# Substitutions in an antibody Fv against a KfrA domain protein

The site on the KfrA N-terminal DNA-binding domain-containing protein from Sphingomonas posed a mixed chemical problem. Acidic side chains lay beside exposed hydrophobic ones on a helical surface bordered by a polar loop. A binder had to cover the nonpolar surface while offering partners to the charged and polar groups it removed from water.

Target sequence: MMTEQITTVERAFELARSGACSSVNDLRQRLRREGYDAVHLHLHGASINKQLVDLMHAAKGSSGAE

Starting Fv: VH: QVQLVQSGAEVVKPGASVKVSCKASGYTITSYSTHWVRQAPGQGLEWIGSILARVGLINYAQKFQGRATLTVDTSISTAYMELSRLRSDDTAVYYCTRFDPRRGIGMDVWGKGTTVTVSS VL: DIVMTQTPLSLSVTPGQPASISCKSSQSYVDEYGDTLLSWYLQKPGQSPQSLIYKVSNRHSGVPDRFSGSGSGTDFTLKISRVEAEDVGVYYCGQEDNYLMTFGSGTKVEIK

The two are predicted to dock like this:
């Protein structure tokens, strides 16, 4: 509904796990297209970025396994 | 009806690891982040980390990075916190609690705590 | 990281008198919903913490209206209009910042 939509970080993790994004920049662009504001601010930090990269790599590994 | 049930007290030796469980009932564990907080005897609350199992988001306080490991087994609605390379100053009561980041209602439900004693 | 400075460290209060606890954060934070996730918790002797106030000023269900929270930016206050014997314990402020949590050092409230 209104204030209970999922957060920018939650959506970023969903996109990373889906295998649809190949880089953090790609992922940020998709978030902006989905209507999220200030994406860079909410995805700031080495821990979050490392986790996103690891998730995107794992998603491609699963897809690549077939 | 909503509750968090934690595993029993542990006595462990320095250098060992401990794994504390936290079973969620009355709600869907993936709908909330699960936070771990400890309290040494006579001391305040110290945040350890959080896990949002729905998307796999994990955060640790800097002090615990590399020593703490948070997991969730969604099939049994149970969160786990493992702390390795234990020292005597890790002696504390370890709490699990939940938080909904979308509604921001704070940590509204807490486990009763698990006493971990590191005895040299 | 955000540091929460809580004052005083202890409070000895005559029953029926007011009490006030201050919590100051090292930097302000507002989440993407426009909220400051500053909460107050009470830990009564021998118990787990319990939530009193969320989002600065909102009382949790069942919390008496003698408890009120206020503040903005970096400065926050919990007030108890008339302290009762059941209010004894340690009060903590806590702020959630993008899935991270920081607690104040606690304020012990006791009856004199």
């Amino acid at each position: 509904m209104m204030t209970e939509q999922i957060t920018t970080v939650e959506r970023a993790f969903e996109l990373a796990r889906s295998g649809a994004c190949s880089s953090v920049n790609d992922l940020r662009q998709r978030l902006r297209r989905e209507g999220y504001d200030a994406v860079h601010l909410h995805l700031h930090g080495a821990s979050i970025n490392k986790q996103l990269v690891d998730l995107m790599h794992a998603a491609k590994g699963s897809s690549g396994a077939e | 009806q909503v509750q968090l049930v934690q595993s029993g007290a542990e006595v462990v030796k320095p250098g060992a690891s401990v794994k504390v469980s936290c079973k969620a009932s009355g709600y869907t564990i993936t709908s909330y982040s699960t936070h771990w907080v400890r309290q040494a005897p006579g001391q305040g609350l110290e945040w350890i980390g959080s896990i949002l199992a729905r998307v796999g988001l994990i955060n640790y306080a800097q002090k615990f990075q590399g020593r703490a490991t948070l997991t969730v087994d969604t099939s049994i609605s149970t969160a786990y916190m493992e702390l390795s390379r234990l020292r005597s100053d890790d002696t504390a009561v370890y709490y699990c609690t939940r938080f909904d980041p979308r509604r921001g209602i704070g940590m509204d439900v807490w486990g009763k705590g698990t006493t971990v004693t590191v005895s040299s | 990281d955000i540091v929460m400075t809580q004052t005083p460290l202890s409070l000895s209060v005559t029953p029926g008198q007011p009490a006030s606890i201050s919590c100051k954060s090292s930097q302000s934070y507002v989440d993407e919903y426009g909220d400051t996730l500053l909460s107050w918790y009470l830990q009564k002797p021998g118990q787990s913490p319990q939530s009193l106030i969320y989002k600065v000023s909102n009382r949790h269900s069942g919390v008496p209206d003698r408890f009120s929270g206020s503040g903005s930016g970096t400065d926050f206050t919990l007030k108890i209009s008339r302290v009762e014997a059941e209010d004894v314990g340690v009060y903590y402020c806590g702020q959630e910042d993008n899935y991270l949590m920081t607690f104040g050092s606690g304020t012990k409230v006791e009856i004199k």

All structures were computed, and every effect on binding is a prediction drawn from them rather than a measurement. The prefixes H: and L: mark the antibody's heavy and light chains, and unprefixed residues belong to the target. Numbering runs sequentially along each chain and follows no antibody scheme. Each step was made on the baseline, the best design up to that point.

## Step 1: H:V55Q and L:N98V

H:V55 in CDR-H2 rested against F13, and L:N98 in CDR-L3 hydrogen-bonded to the backbone of H42. With H:V55Q and L:N98V, the Fv was predicted to bind much less strongly. No reliable pose emerged. A polar amide may have suited the phenyl ring poorly, and valine could not supply a side-chain hydrogen bond, but these effects were not separated.

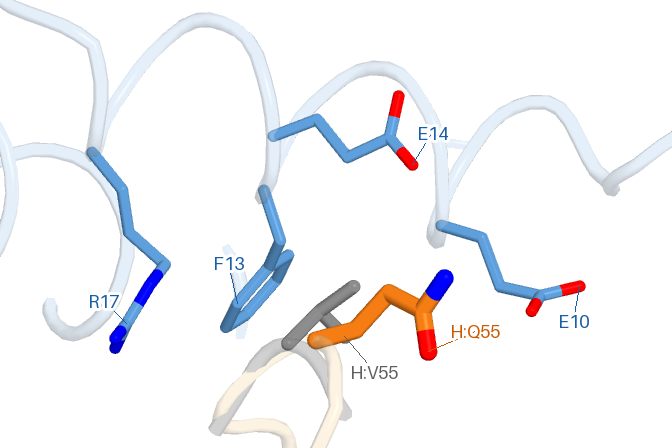
H:V55Q overlaid on the earlier pose, with the old side chain in gray, the new one in orange and target residues E10, F13, E14 and R17 in blue. Dashes in these pictures mark polar contacts in a single prediction; only those that persist from model to model count as bonds in the text.

## Step 2: H:V55I and H:R103L

H:V55I enlarged the valine next to F13, while H:R103L replaced a CDR-H3 arginine that only grazed E4. The variant's modeled grip was far looser than before, and its placement was uncertain. Isoleucine preserved hydrophobicity, so its extra bulk, or the loss of positive charge near an acidic surface, may have been responsible.

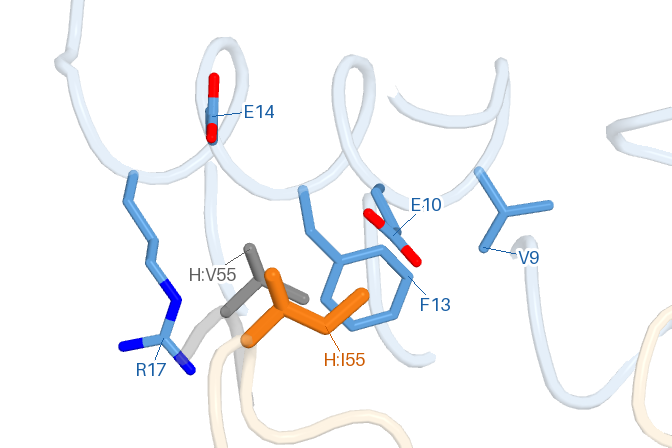
H:V55I beside V9, E10, F13, E14 and R17.

## Step 3: H:I58S and H:R102Y

The backbone of H:I58 hydrogen-bonded to Q51, and H:R102 lay against I6 while forming a salt bridge with E10. After substitution with serine and tyrosine, respectively, predicted affinity fell below the baseline. The new contacts could not be assigned with confidence. Neutral tyrosine could not reproduce the ion pair with E10, which was one plausible cost.

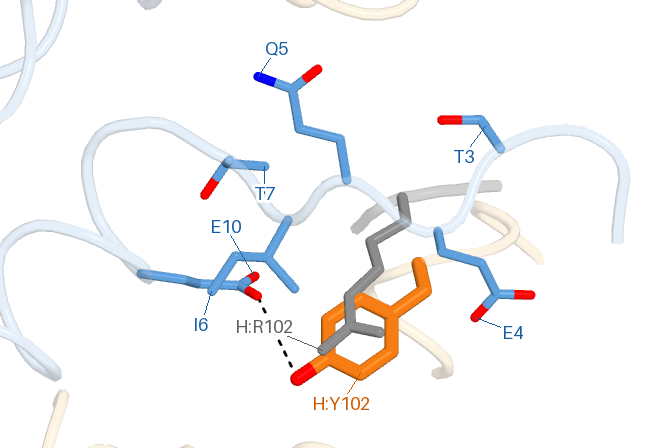
H:R102Y with the target stretch from T3 to T7 and with E10.

## Step 4: H:L57G and H:I58S

H:L57 covered V9 and F13, and its neighbor H:I58 held Q51 through the main chain. Trimmed to glycine and serine at these positions, the binder was expected to bind far more weakly. It found no well-defined pose. Glycine left no side chain to cover the hydrophobic patch, and both substitutions may have made CDR-H2 more flexible.

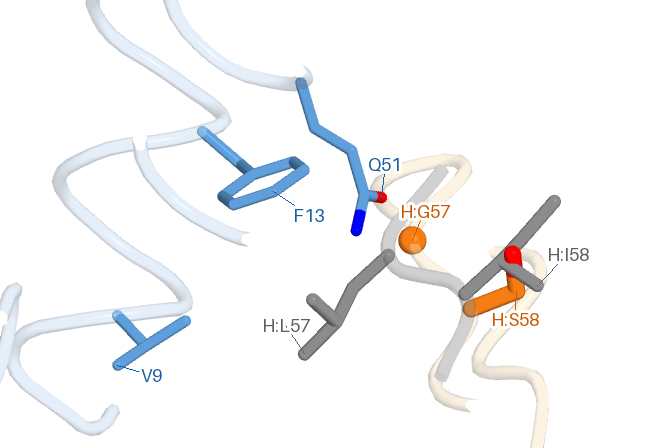
H:L57G and H:I58S superimposed on the earlier pose, near V9, F13 and Q51.

## Step 5: H:I58L and L:E32K

H:I58L reshaped the residue whose backbone met Q51. L:E32K reversed the charge of a CDR-L1 glutamate that contacted T7, T8 and H42 and hydrogen-bonded to the side chain and backbone of T8. The computed hold was looser than before, with no dependable geometry. A carboxylate accepts hydrogen bonds whereas lysine donates them, so the arrangement at T8 probably could not survive.

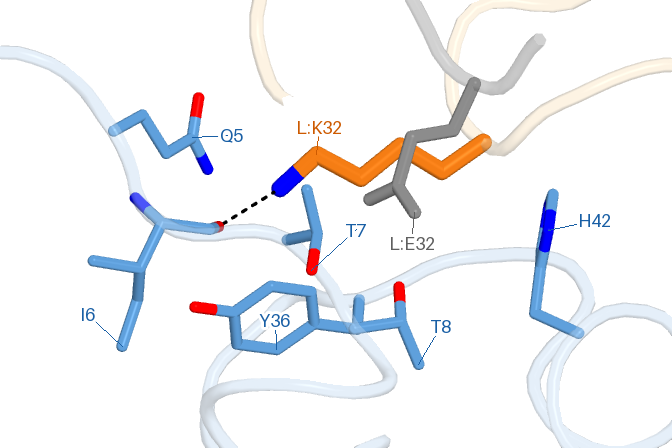
L:E32K among Q5, I6, T7, T8, Y36 and H42.

## Step 6: H:V55I and L:Y33L

H:V55I, at the F13 contact, was now paired with L:Y33L. The original tyrosine lay along T3 and T7 and hydrogen-bonded to the Q5 backbone. Predicted affinity diminished relative to the baseline, and the complex was too uncertain to show why. The shared substitution with step 2 cast suspicion on H:V55I without isolating it.

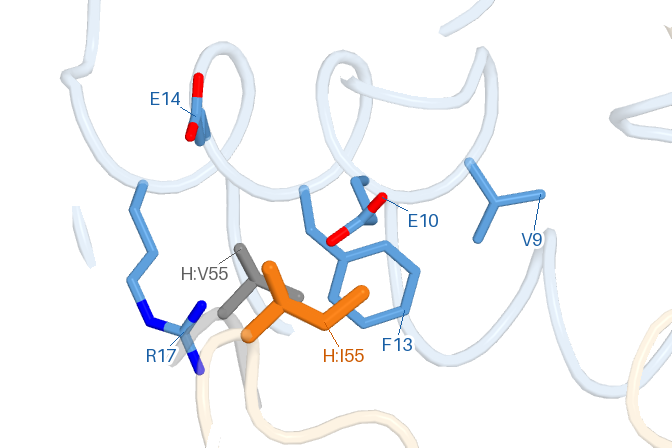
H:V55I and the surrounding V9, E10, F13, E14 and R17.

## Step 7: H:G56S and L:E32K

H:G56S added a side chain where glycine had only brushed F13 and Q51, and L:E32K again removed the carboxylate bonded to T8. So modified, the Fv was predicted to bind much less strongly and could not be placed reliably. Beyond the likely loss at T8, serine may have strained a turn that relied on glycine's backbone freedom.

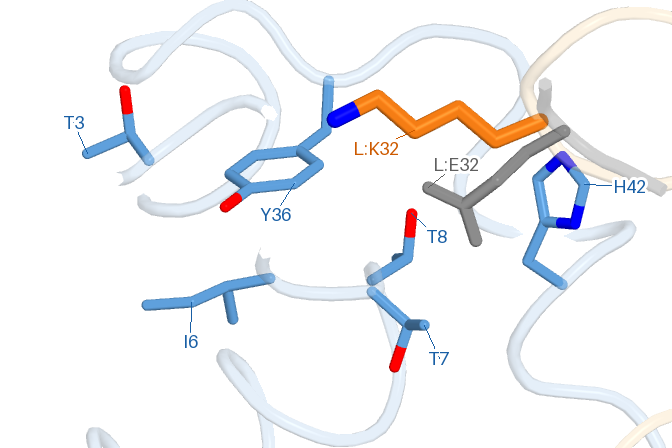
L:E32K near T3, I6, T7, T8, Y36 and H42.

## Step 8: H:L57Y and H:M107F

H:L57Y put an aromatic ring in place of the leucine on V9 and F13. H:M107F changed a CDR-H3 residue with no persistent target contact. The variant's predicted grip was tighter than that of the starting design, and it became the baseline.

H:Y57 kept V9 and F13 and also reached I48 and Q51, while H:V55 gained contact with E10. The larger ring probably covered the hydrophobic patch more fully. H:F107 made no lasting contact, although an indirect contribution could not be excluded.

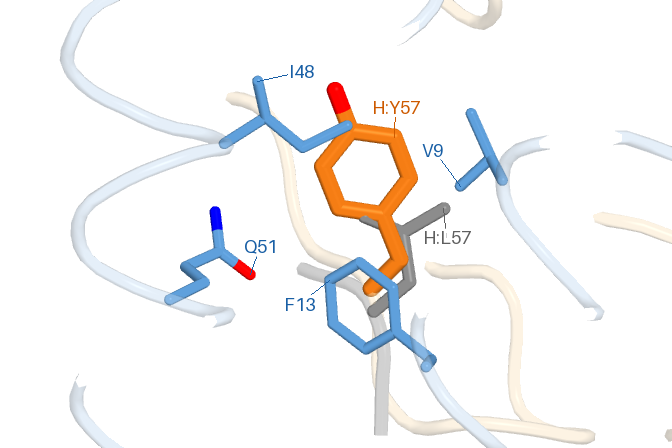
H:L57Y with V9, F13, I48 and Q51.

## Step 9: H:L52N and L:Y99L

H:L52 leaned on E10, and L:Y99 hydrogen-bonded to T7 while touching V9. With asparagine and leucine in their places, computed affinity declined from the baseline.

H:N52 formed a hydrogen bond to E10, and L:L99 contacted V9 and I48 but had no hydroxyl for T7. Elsewhere, the H:R54 salt bridge to E10, the H:Y57 contact with Q51 and the L:N98 bond to H42 disappeared. These scattered losses apparently outweighed the local gains.

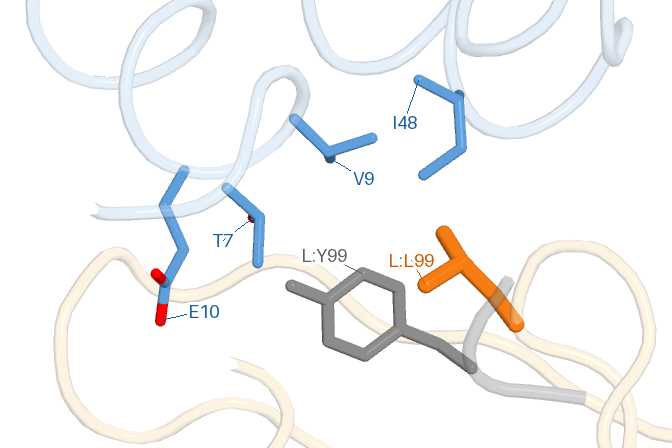
L:Y99L beside T7, V9, E10 and I48.

## Step 10: H:P101Y and H:I105R

Both substitutions fell in CDR-H3, where H:P101 scarcely reached T7 and H:I105 had no stable contact. Carrying H:P101Y and H:I105R, the binder was predicted to bind more strongly, and both were carried forward.

H:Y101 lay against T7 and E10 and hydrogen-bonded to E10, although H:L52 ceased to pack against E10 and L:E32 against T8. Tyrosine plausibly suited this spot by covering surface while giving the carboxylate a donor. H:R105 did not engage the target directly, but its charge may have helped near the acidic helix.

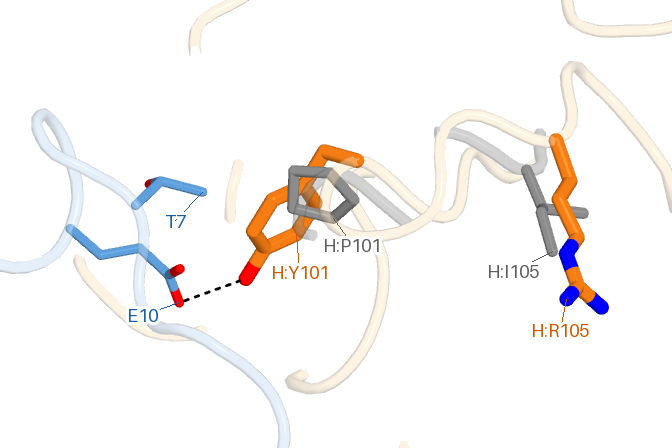
H:P101Y and H:I105R, shown with T7 and E10.

## Step 11: H:I58S and L:N98A

These substitutions shortened H:I58, whose backbone bonded to Q51, and L:N98, which bonded to the H42 backbone. The modeled grip was much looser than before.

H:S58 retained the main-chain bond, whereas L:A98 lost steady contact with the target. The missing bond to H42 was the visible cost. However, all three variants containing H:I58S had fared poorly, so the isoleucine side chain may also have supported its loop.

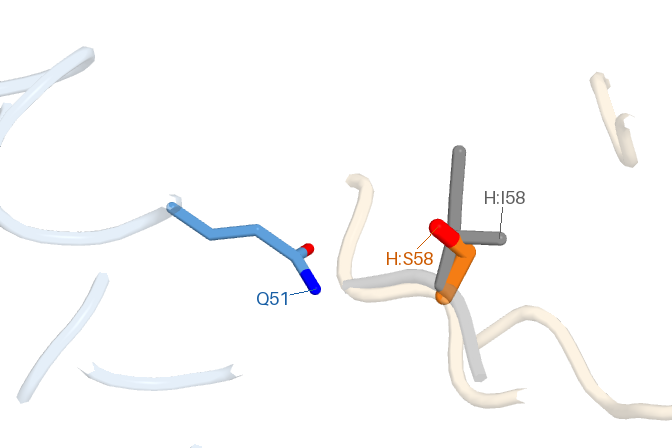
H:I58S next to Q51.

## Step 12: H:R102G and L:E32L

H:R102G removed the arginine paired with E10. L:E32L replaced the glutamate that touched T7 and H42 and hydrogen-bonded to T8. Expected affinity dropped far below the baseline, and no trustworthy pose was obtained. Neither new residue could reproduce those polar side-chain interactions, which suggested that both chains had lost an anchor.

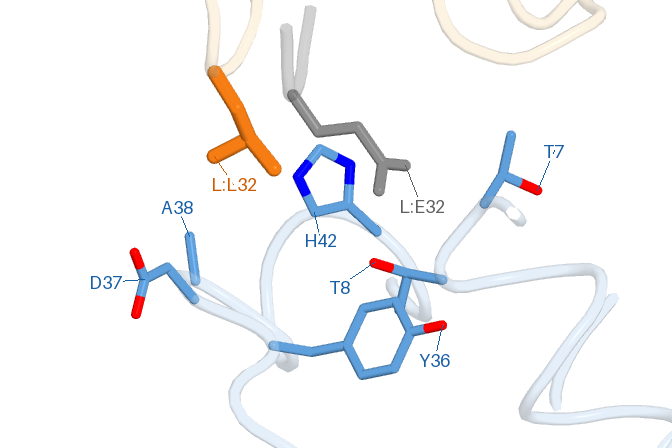
L:E32L placed on the earlier pose, with T7, T8, Y36, D37, A38 and H42.

## Step 13: L:D31N and L:Y33K

In CDR-L1, L:D31 had no consistent contact, while L:Y33 touched T7 and bonded to the Q5 backbone. Given L:D31N and L:Y33K, the Fv was predicted to bind more strongly, and this variant became the baseline.

L:N31 only skimmed H42 and L:K33 made no steady contact, so direct interactions did not explain the gain. Together the substitutions made the loop more positive, which may have complemented the acidic residues of the site.

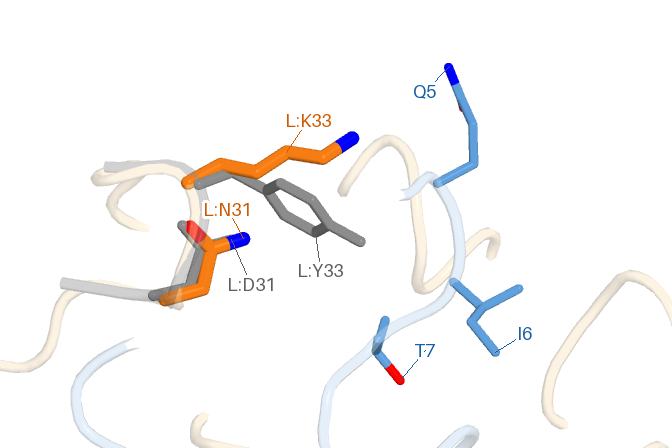
L:Y33K and L:D31N with Q5, I6 and T7.

## Step 14: H:V55A and H:Y57I

By now H:V55 contacted E10 and F13 and bonded through its backbone to R17, while H:Y57 spanned V9, F13, I48 and Q51. With the smaller alanine and isoleucine, the predicted hold was far looser.

H:A55 kept E10 and R17 but lost F13. H:I57 touched V9, E10 and F13 but fell short of I48 and Q51. H:L52 regained contact with E10, which seemingly did not offset the thinner coverage of the hydrophobic patch.

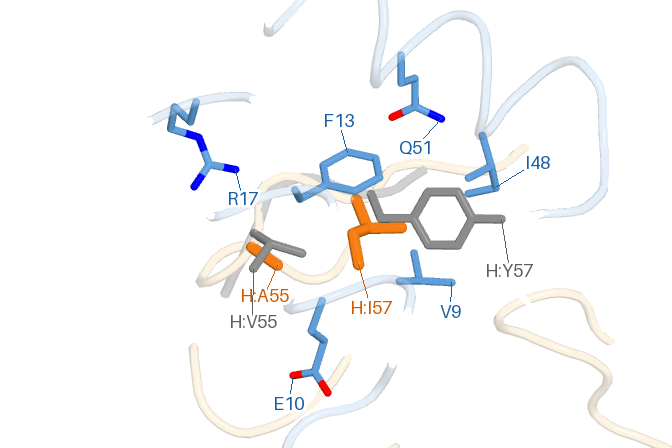
H:Y57I and H:V55A amid V9, E10, F13, R17, I48 and Q51.

## Step 15: H:Y57D and L:N98H

H:Y57D exchanged the ring lying across V9, F13, I48 and Q51 for a short acid, and L:N98H replaced the amide bonded to H42. Computed affinity was greatly diminished, and the binding mode was unresolved. A carboxylate would probably be costly to bury on nonpolar surface near E10, and histidine may not have matched the hydrogen-bond geometry of asparagine.

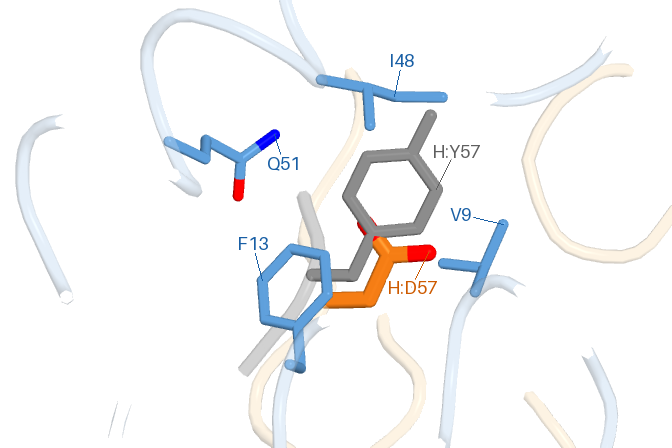
H:Y57D near V9, F13, I48 and Q51.

## Step 16: H:V55H and L:Y99M

H:V55 sat against E10 and F13 with its backbone bonded to R17, and L:Y99 engaged T7 and V9. With histidine and methionine substituted, the binder was expected to bind much less strongly. No convincing pose resulted. The imidazole may have been too bulky or polar for the valine's place, and methionine lacked the hydroxyl that had bonded to T7.

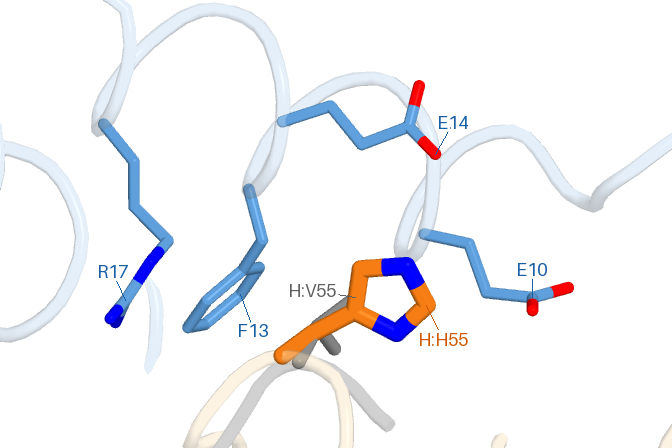
H:V55H alongside E10, F13, E14 and R17.

## Step 17: H:V55I and H:Y57L

H:V55I lengthened the side chain on E10 and F13, and H:Y57L restored the starting leucine where tyrosine had extended to I48 and Q51. The variant's predicted grip was far looser than the baseline's.

H:I55 kept the valine's contacts and added V9, but H:L57 touched only F13. Consistent with step 8, the reach of the aromatic ring appeared to matter, and extra bulk at H:55 did not replace it.

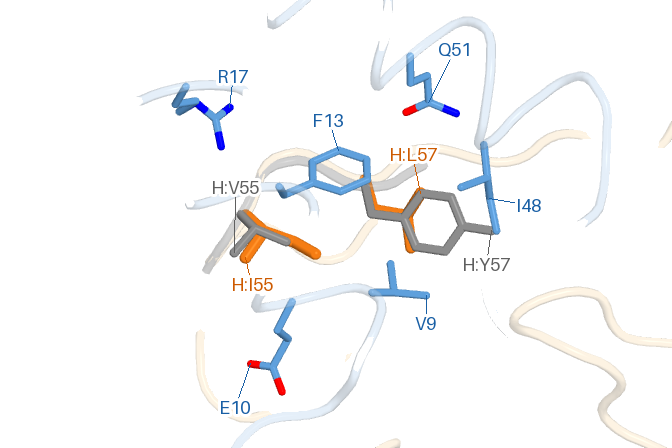
H:V55I and H:Y57L with V9, E10, F13, R17, I48 and Q51.

## Step 18: H:L52G and H:Y57F

H:L52G deleted a side chain in only marginal contact with E10, and H:Y57F removed the hydroxyl from the ring on V9, F13, I48 and Q51. Predicted affinity fell steeply, and the baseline stood.

H:F57 kept the tyrosine's packing, H:G52 had no stable contact, and L:K33 gained a bond to the Q5 backbone. However, H:R54 lost its salt bridge to E10, and H:Y101 lost its T7 contact and its hydrogen bond to E10. The same salt bridge had broken in the variant containing H:L52N, suggesting that leucine positioned the residues around E10. A role for the missing hydroxyl remained possible.

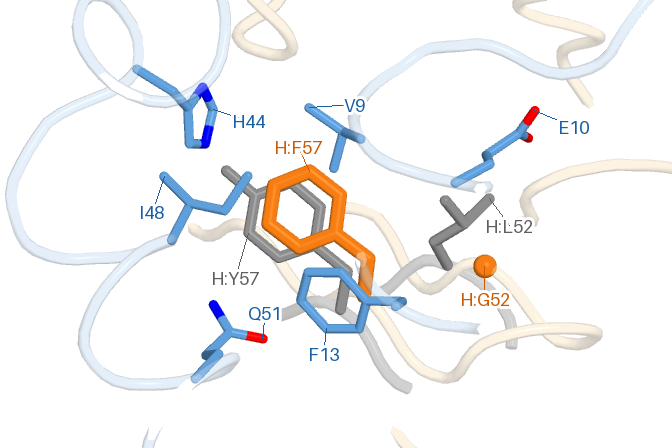
H:Y57F and H:L52G among V9, E10, F13, H44, I48 and Q51.

## The resulting design and the preferences of the site

The best design was that of step 13, which carried H:L57Y, H:P101Y, H:I105R, H:M107F, L:D31N and L:Y33K. It was predicted to bind far better than the starting Fv, and its interface was modeled with moderate confidence.

Final Fv: VH: QVQLVQSGAEVVKPGASVKVSCKASGYTITSYSTHWVRQAPGQGLEWIGSILARVGYINYAQKFQGRATLTVDTSISTAYMELSRLRSDDTAVYYCTRFDYRRGRGFDVWGKGTTVTVSS VL: DIVMTQTPLSLSVTPGQPASISCKSSQSYVNEKGDTLLSWYLQKPGQSPQSLIYKVSNRHSGVPDRFSGSGSGTDFTLKISRVEAEDVGVYYCGQEDNYLMTFGSGTKVEIK

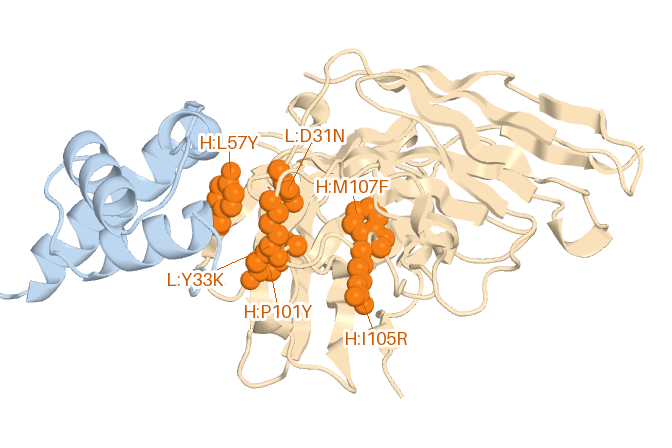
The whole final complex, with the target in pale blue, the binder in pale orange and side chains that differ from the start as orange spheres.

Because substitutions came in pairs, preferences at single positions remained inferences. On the hydrophobic patch, the predictions favored a tyrosine at H:57 spanning V9, F13, I48 and Q51, with a compact valine at H:55 and backbone hydrogen bonds from H:55 to R17 and from H:I58 to Q51. Around E10, they favored cations and hydrogen-bond donors: arginine at H:54, which also paired with E14, arginine at H:102 and tyrosine at H:101, probably supported by leucine at H:52. Along the polar edge, they favored glutamate at L:32 for T8, asparagine at L:98 for the H42 backbone and tyrosine at L:99 for T7 and V9, with a more positive net charge on the residues flanking L:E32.

The predictions disfavored variants that put a small, aliphatic or acidic residue at H:57, changed the size or polarity of H:55, or removed the polar partners of E10, T8 and H42. They also argued against trimming H:L52 or H:I58, even though those side chains made little direct contact with the target.